Substitutions in a minibinder against a Bacteroidota Aha1-like domain

The target is the Activator of Hsp90 ATPase homologue 1/2-like C-terminal domain-containing protein from Bacteroidota.

Target sequence: MENYNNTVQLDAHPESVFGALTNGIPFWWTEMFEGSSNEQDKSFTIHFGEHIFKKFKVQELIPGKKAVWYVEDSLLNISGLKNQKEWIGTTIIWEITENSGGTELHLTHLGLHPDTECYEICTDGWKQFTASLKLYLETGRGTPFLNQEQSSTEVAS

Starting binder sequence: MKKLIEEMAELMADFLEKFAKRLKKMMKNNGDMTEEEIKDYVEFYFQMYEPRFFVLIELIEELIEKQ

All structures and outcomes below are computed with a structural model, so they are plausible predictions that no experiment has checked.

The first mutant is L4Y/Q47E, and predicted binding is essentially unchanged. In the binder's first helix, L4 rests against the target's L135. Tyrosine keeps that contact, extends to E138 and T139, and hydrogen bonds to E138. In the second helix, Q47 lies against the target's F145 and Q148, which glutamate only grazes. A gain at one site may be cancelling a loss at the other. The starting sequence remains the working design.

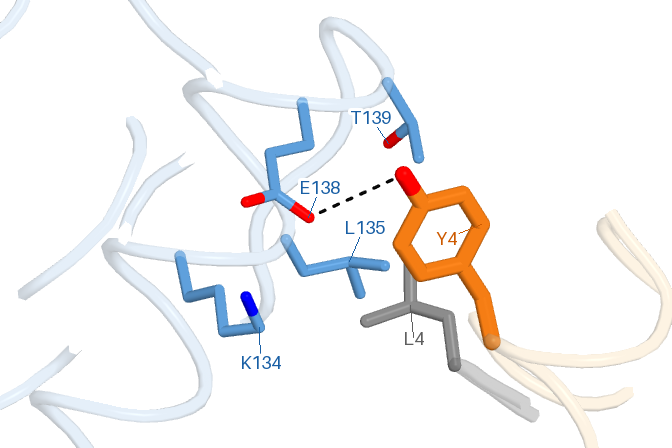
L4Y beside the target's K134, L135, E138 and T139, with the old side chain in gray, the new one in orange and target residues in blue. Each close-up shows one of several predicted models, with close polar atoms joined by dashes; the discussion ignores those that don't recur across predictions.

L4F/R52K is expected to reduce affinity. Phenylalanine at binder position 4 reaches the target's E138 and T139, but it leaves L135 and has no hydroxyl to offer E138. The binder's M8 also comes away from L135. In the second helix, lysine stays against the target's Q128 and T143, as R52 does, but hydrogen bonds to T143 instead of Q128. Uncovering the hydrophobic L135 is a plausible cost, though either substitution could contribute.

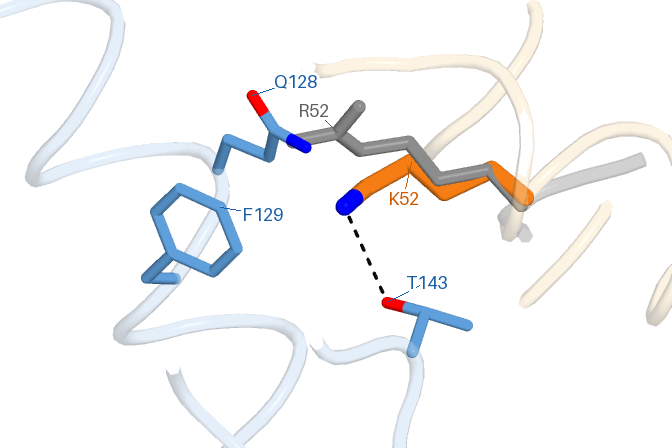
R52K with the target's Q128, F129 and T143.

The calculation disfavors F44Y/E58M. The model cannot place this mutant reliably, so only the old contacts are a guide. The binder's F44, in the second helix, sits among the target's F48, H51, I52 and F145, a largely nonpolar patch where an added hydroxyl may be hard to accommodate. Farther along that helix, E58 forms a salt bridge with the target's R141, which uncharged methionine cannot reproduce.

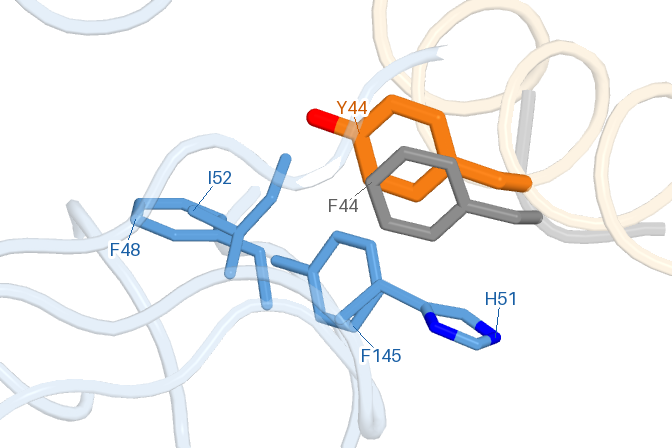
F44Y with the target's F48, H51, I52 and F145.

R22P/F44L is predicted to diminish binding sharply, and it yields no dependable bound structure. The binder's R22 only brushes the target's I121, so there is little direct contact to lose. It lies within the first helix, however, where proline removes a backbone hydrogen bond donor and tends to cause a kink. Leucine at 44 is still hydrophobic, but it lacks the broad ring that meets the target's aromatic residues.

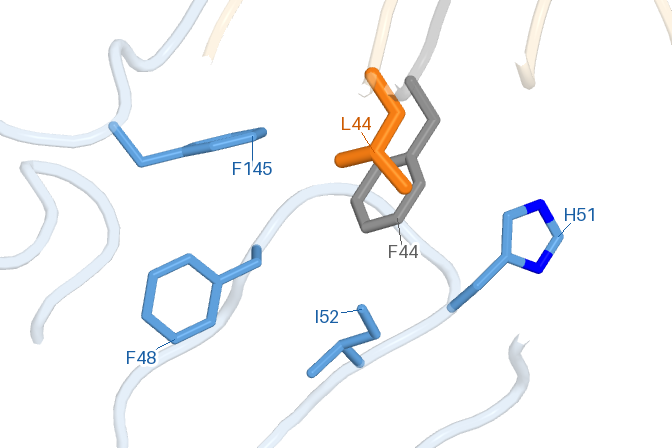
F44L with the target's F48, H51, I52 and F145.

With Y45K/R52K, predicted binding stays about the same. The binder's Y45, in the second helix, is at the fringe of the target's I78 and S79, and lysine there finds no lasting partner. K52 again hydrogen bonds to the target's T143, while the binder's M33 and L59 pick up contacts with the target's S79 and T139. Since R52K is tolerated here, L4F becomes the likelier cause of the earlier decline, although neither is tested alone. The working design is still the starting sequence.

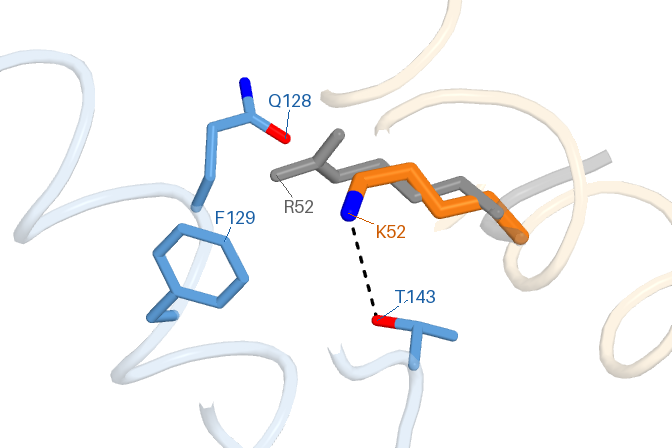
R52K near the target's Q128, F129 and T143.

For L11F/F44N, predicted binding is greatly reduced. The position of the binder is uncertain, so the explanation rests on what is removed. Its L11, in the first helix, lies along the target's K127, and a rigid ring may fit that space poorly. Asparagine at 44 replaces a large nonpolar side chain with a small polar one, which would probably leave the patch around the target's F48 and I52 poorly covered.

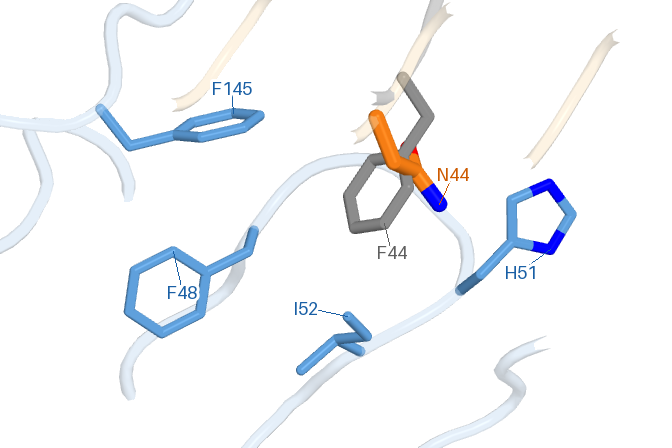
F44N with the target's F48, H51, I52 and F145.

M8P/E58Q is disfavored by the calculation, again without a trustworthy model of the complex. The binder's M8 contacts the target's L135, and proline would both shorten that side chain and strain the first helix. Glutamine at 58 is about the size of glutamate but lacks the charge for a salt bridge to the target's R141. The two possible costs cannot be separated.

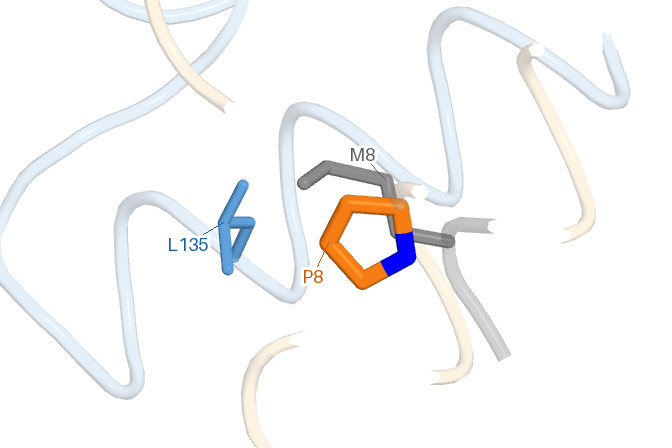
M8P with the target's L135.

F44L/V55I is expected to lower affinity. No clear binding arrangement emerges here either. The binder's V55, in the second helix, rests on the target's R141 and T143, and isoleucine is only a little larger, which makes the loss of the F44 ring the more obvious suspect. The decline is smaller than with R22P/F44L, consistent with the proline having added a penalty of its own.

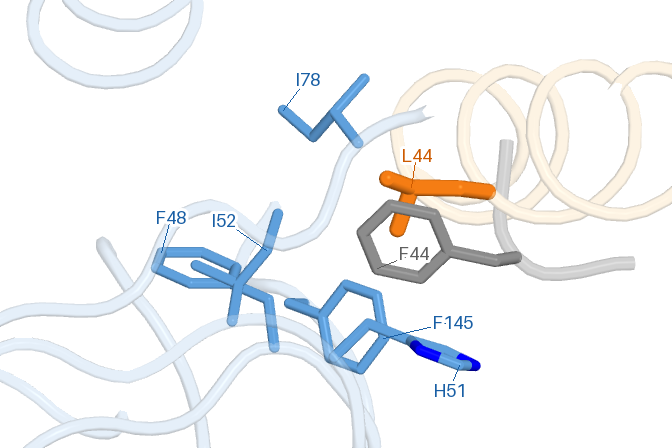
F44L with the target's F48, H51, I52, I78 and F145.

L4Y/Y49Q is predicted to boost binding substantially. As before, the binder's Y4 covers the target's L135, E138 and T139 and hydrogen bonds to E138. In the second helix, Y49 has no consistent partner, whereas glutamine hydrogen bonds to the target's Q128, a natural match between two amides. The binder's R52 gives up its own bond to Q128, and M8 leaves the target's L135. Elsewhere, the binder's loop residue M33 settles against the target's S79, and E37 makes a backbone hydrogen bond to the same serine.

Because L4Y gives no net gain alongside Q47E, it is tempting to credit Y49Q, but Q47E could have been masking a benefit from the tyrosine. Both substitutions go forward, and this mutant becomes the working design.

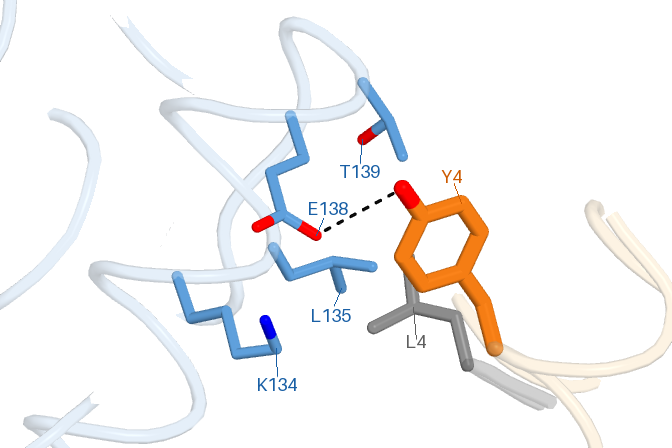
L4Y with the target's K134, L135, E138 and T139.

Against this new working design, M33N/Q49T reduces predicted binding. Asparagine in the binder's loop fails to hold the contact that M33 makes with the target's S79, and threonine at 49 loses the hydrogen bond to the target's Q128. Both replacements are shorter than the originals, so they may simply lack the reach.

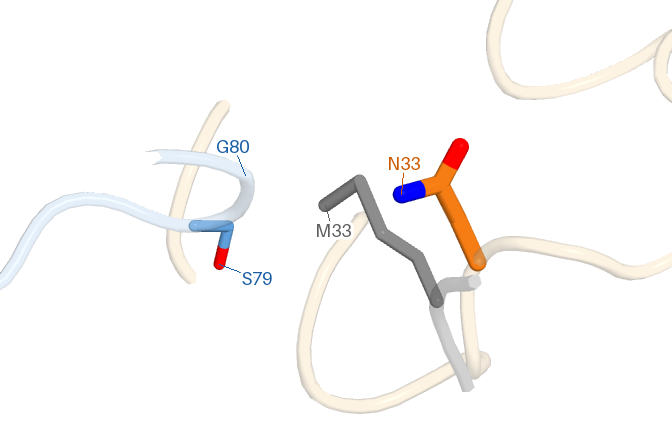
M33N with the target's S79 and G80.

D14N/Y41F is also disfavored by the calculation. In the working design, D14 in the binder's first helix forms a salt bridge with the target's K127. Neutral asparagine makes no stable contact, and the binder's nearby L11 loses touch with K127 too. Position 41, in the second helix, now only skims the target's S79 with either tyrosine or phenylalanine. The visible losses therefore point toward the missing charge at 14, without ruling out a role for the tyrosine hydroxyl.

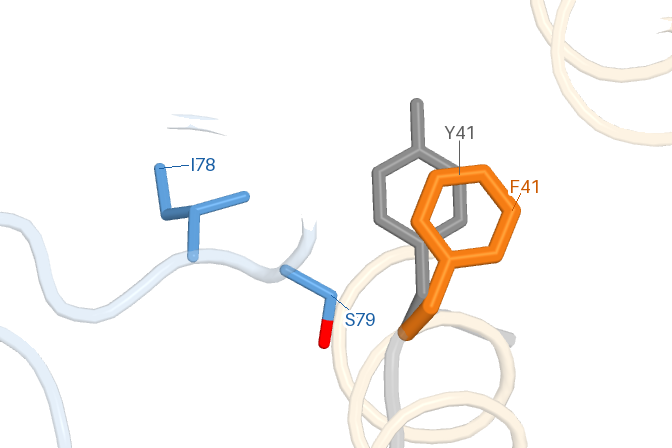
Y41F with the target's I78 and S79.

Affinity is expected to fall with E37H/E58H. Histidine at 37, in the binder's second helix, loses the backbone hydrogen bond to the target's S79 and just grazes G80. H58 still touches and hydrogen bonds to the target's R141, but the salt bridge is gone. The binder's M8 and M48 gain contacts with the target's T143 and Q128. Those apparently do not compensate, since the binder's Q49 also loses its bond to Q128 and its K18 ends up close to the target's similarly charged K127.

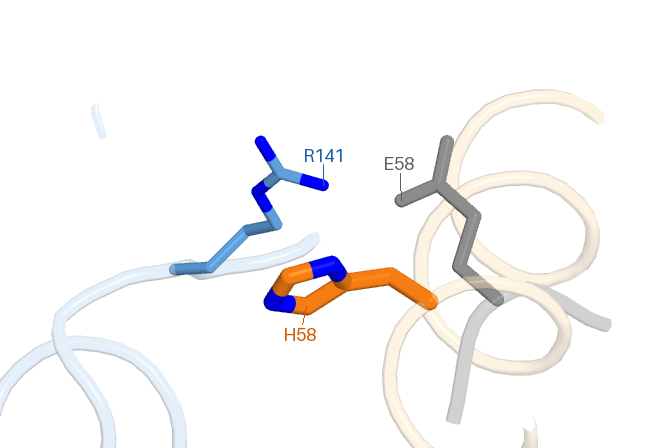
E58H with the target's R141.

K18E/F44I is predicted to diminish binding severely. K18, in the binder's first helix, forms a salt bridge with the target's D124. Glutamate removes that attraction and places a negative charge near the target's E120. Isoleucine at 44 touches the target's H51 and I78 in place of I52, the contact that phenylalanine makes in the working design. Charge repulsion and a poorer hydrophobic fit could both be involved.

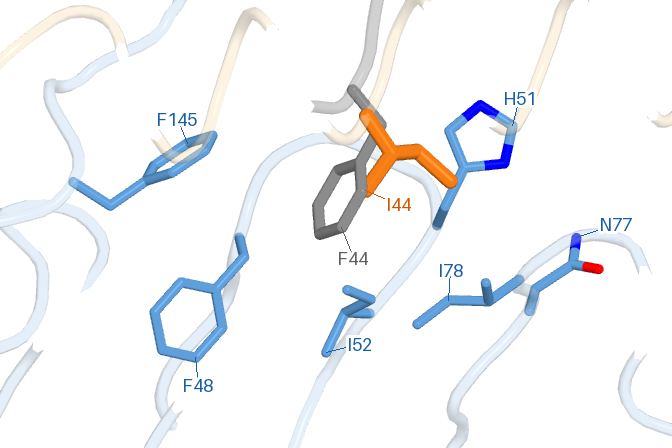
F44I with the target's F48, H51, I52, N77, I78 and F145.

With R52N/V55M, predicted binding is improved. In the working design, the binder's R52 lies against the target's Q128 and T143 without hydrogen bonding to either. The compact asparagine gives up that packing and forms a hydrogen bond to T143. Methionine at 55 keeps valine's contacts with the target's R141 and T143, and its unbranched side chain is both more adaptable and better suited to a helix. The binder's F44 also gains the target's I78, and its E50 gains L146. The pair may let the second helix seat more closely, and both join the working design.

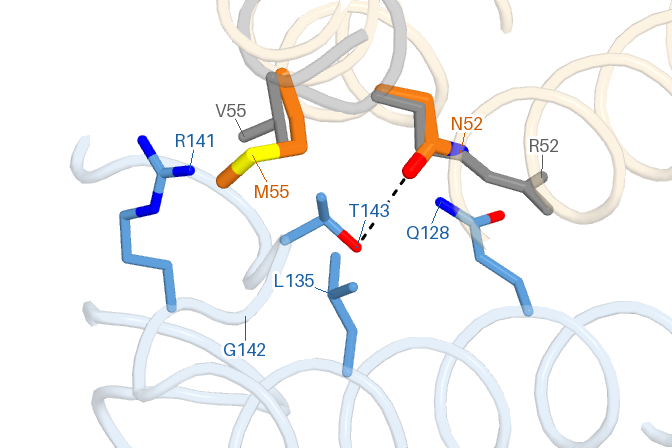
V55M and R52N with the target's Q128, L135, R141, G142 and T143.

F15L/K18S is expected to enhance affinity. Leucine at 15, in the binder's first helix, touches the target's D124 and Q128 just as phenylalanine does, but with less bulk. Serine at 18 trades the salt bridge with D124 for a hydrogen bond, so a positive charge is evidently not required in this combination. The binder's L11 now reaches the target's Q128, and its M33 reaches G80. Two smaller side chains may allow a snugger approach, though the gain cannot be assigned to either one. Both are carried forward.

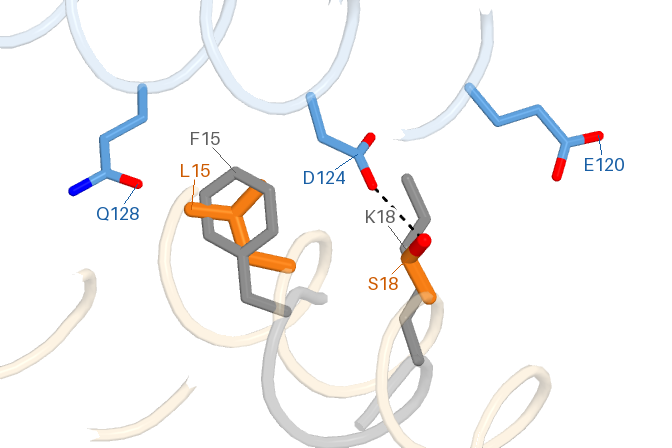
F15L and K18S with the target's E120, D124 and Q128.

E50H/N52Q leaves predicted binding roughly where it is. The binder's E50 now only brushes the target's Q148, and histidine there leans on L146, while the binder's F54 loses its own contact with L146. Glutamine at 52 exchanges the hydrogen bond to the target's T143 for packing against Q128 and T143. These look like even trades, and the working design is kept.

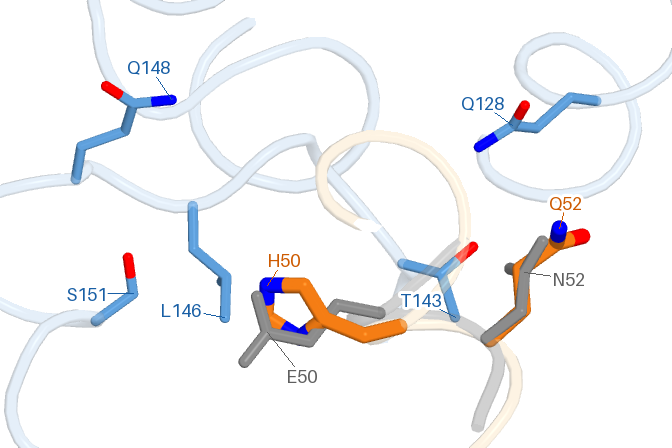
E50H and N52Q with the target's Q128, T143, L146, Q148 and S151.

D14E/K66S makes no appreciable difference to predicted binding. Glutamate at binder position 14 preserves the salt bridge with the target's K127, which fits the idea that charge matters more than length here. Position 66, near the end of the second helix, has no regular contact with the target as either lysine or serine. Neither substitution is adopted.

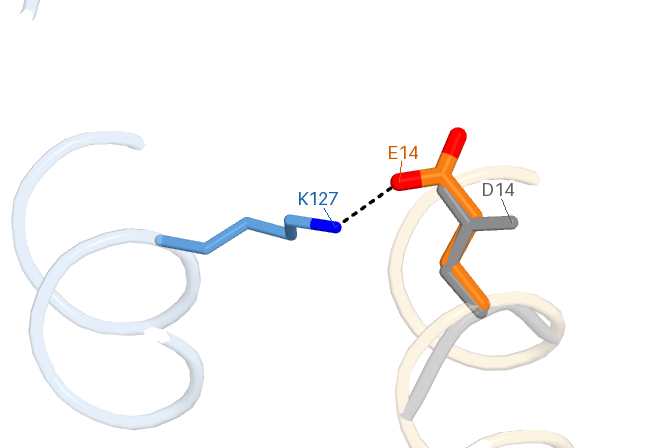
D14E with the target's K127.

The best design overall is L4Y/F15L/K18S/Y49Q/R52N/V55M. Its predicted binding is greatly improved over the start, and its interface is modelled with confidence.

Final binder sequence: MKKYIEEMAELMADLLESFAKRLKKMMKNNGDMTEEEIKDYVEFYFQMQEPNFFMLIELIEELIEKQ

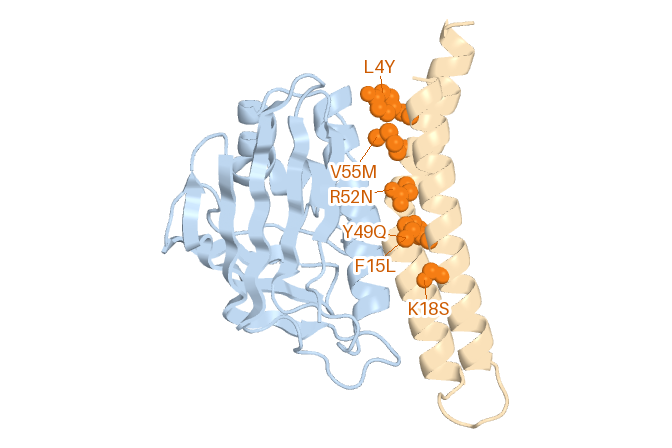
The whole final complex, with the target in pale blue, the binder in pale orange and side chains that differ from the start as orange spheres.

The predictions favor a binder whose second helix supplies a hydrophobic center, with F44 against the target's I52 and I78 and M48 against its F48, F129 and F145. Farther along, the binder's P51, F54 and M55 cover the target's loop from R141 to L146, and M55 also reaches L135. On the first helix, the favored design has tyrosine at 4 for the target's L135 and E138, and leucines at 11 and 15 beside the target's K127, Q128 and D124. Methionine at 33 suits the target's S79 and G80.

Around these, the calculation prefers matched polar partners: an acidic residue at 14 for the target's K127, glutamate at 58 for R141, glutamine at 49 for Q128, and serine at 18 for D124. The binder's E37 adds a backbone hydrogen bond to the target's S79, and its E62 also pairs with R141. Position 52 is more permissive, with asparagine in the best design and lysine or glutamine tolerated in some combinations.

The predictions argue against replacing F44, since every mutant that does so is disfavored. They also discourage new prolines in the first helix, removing the negative charge at 14 or 58, shortening 33 and 49, and putting an acid at 18 near the target's E120 and D124. All of these preferences come from paired substitutions, so they are firmest where several mutants agree.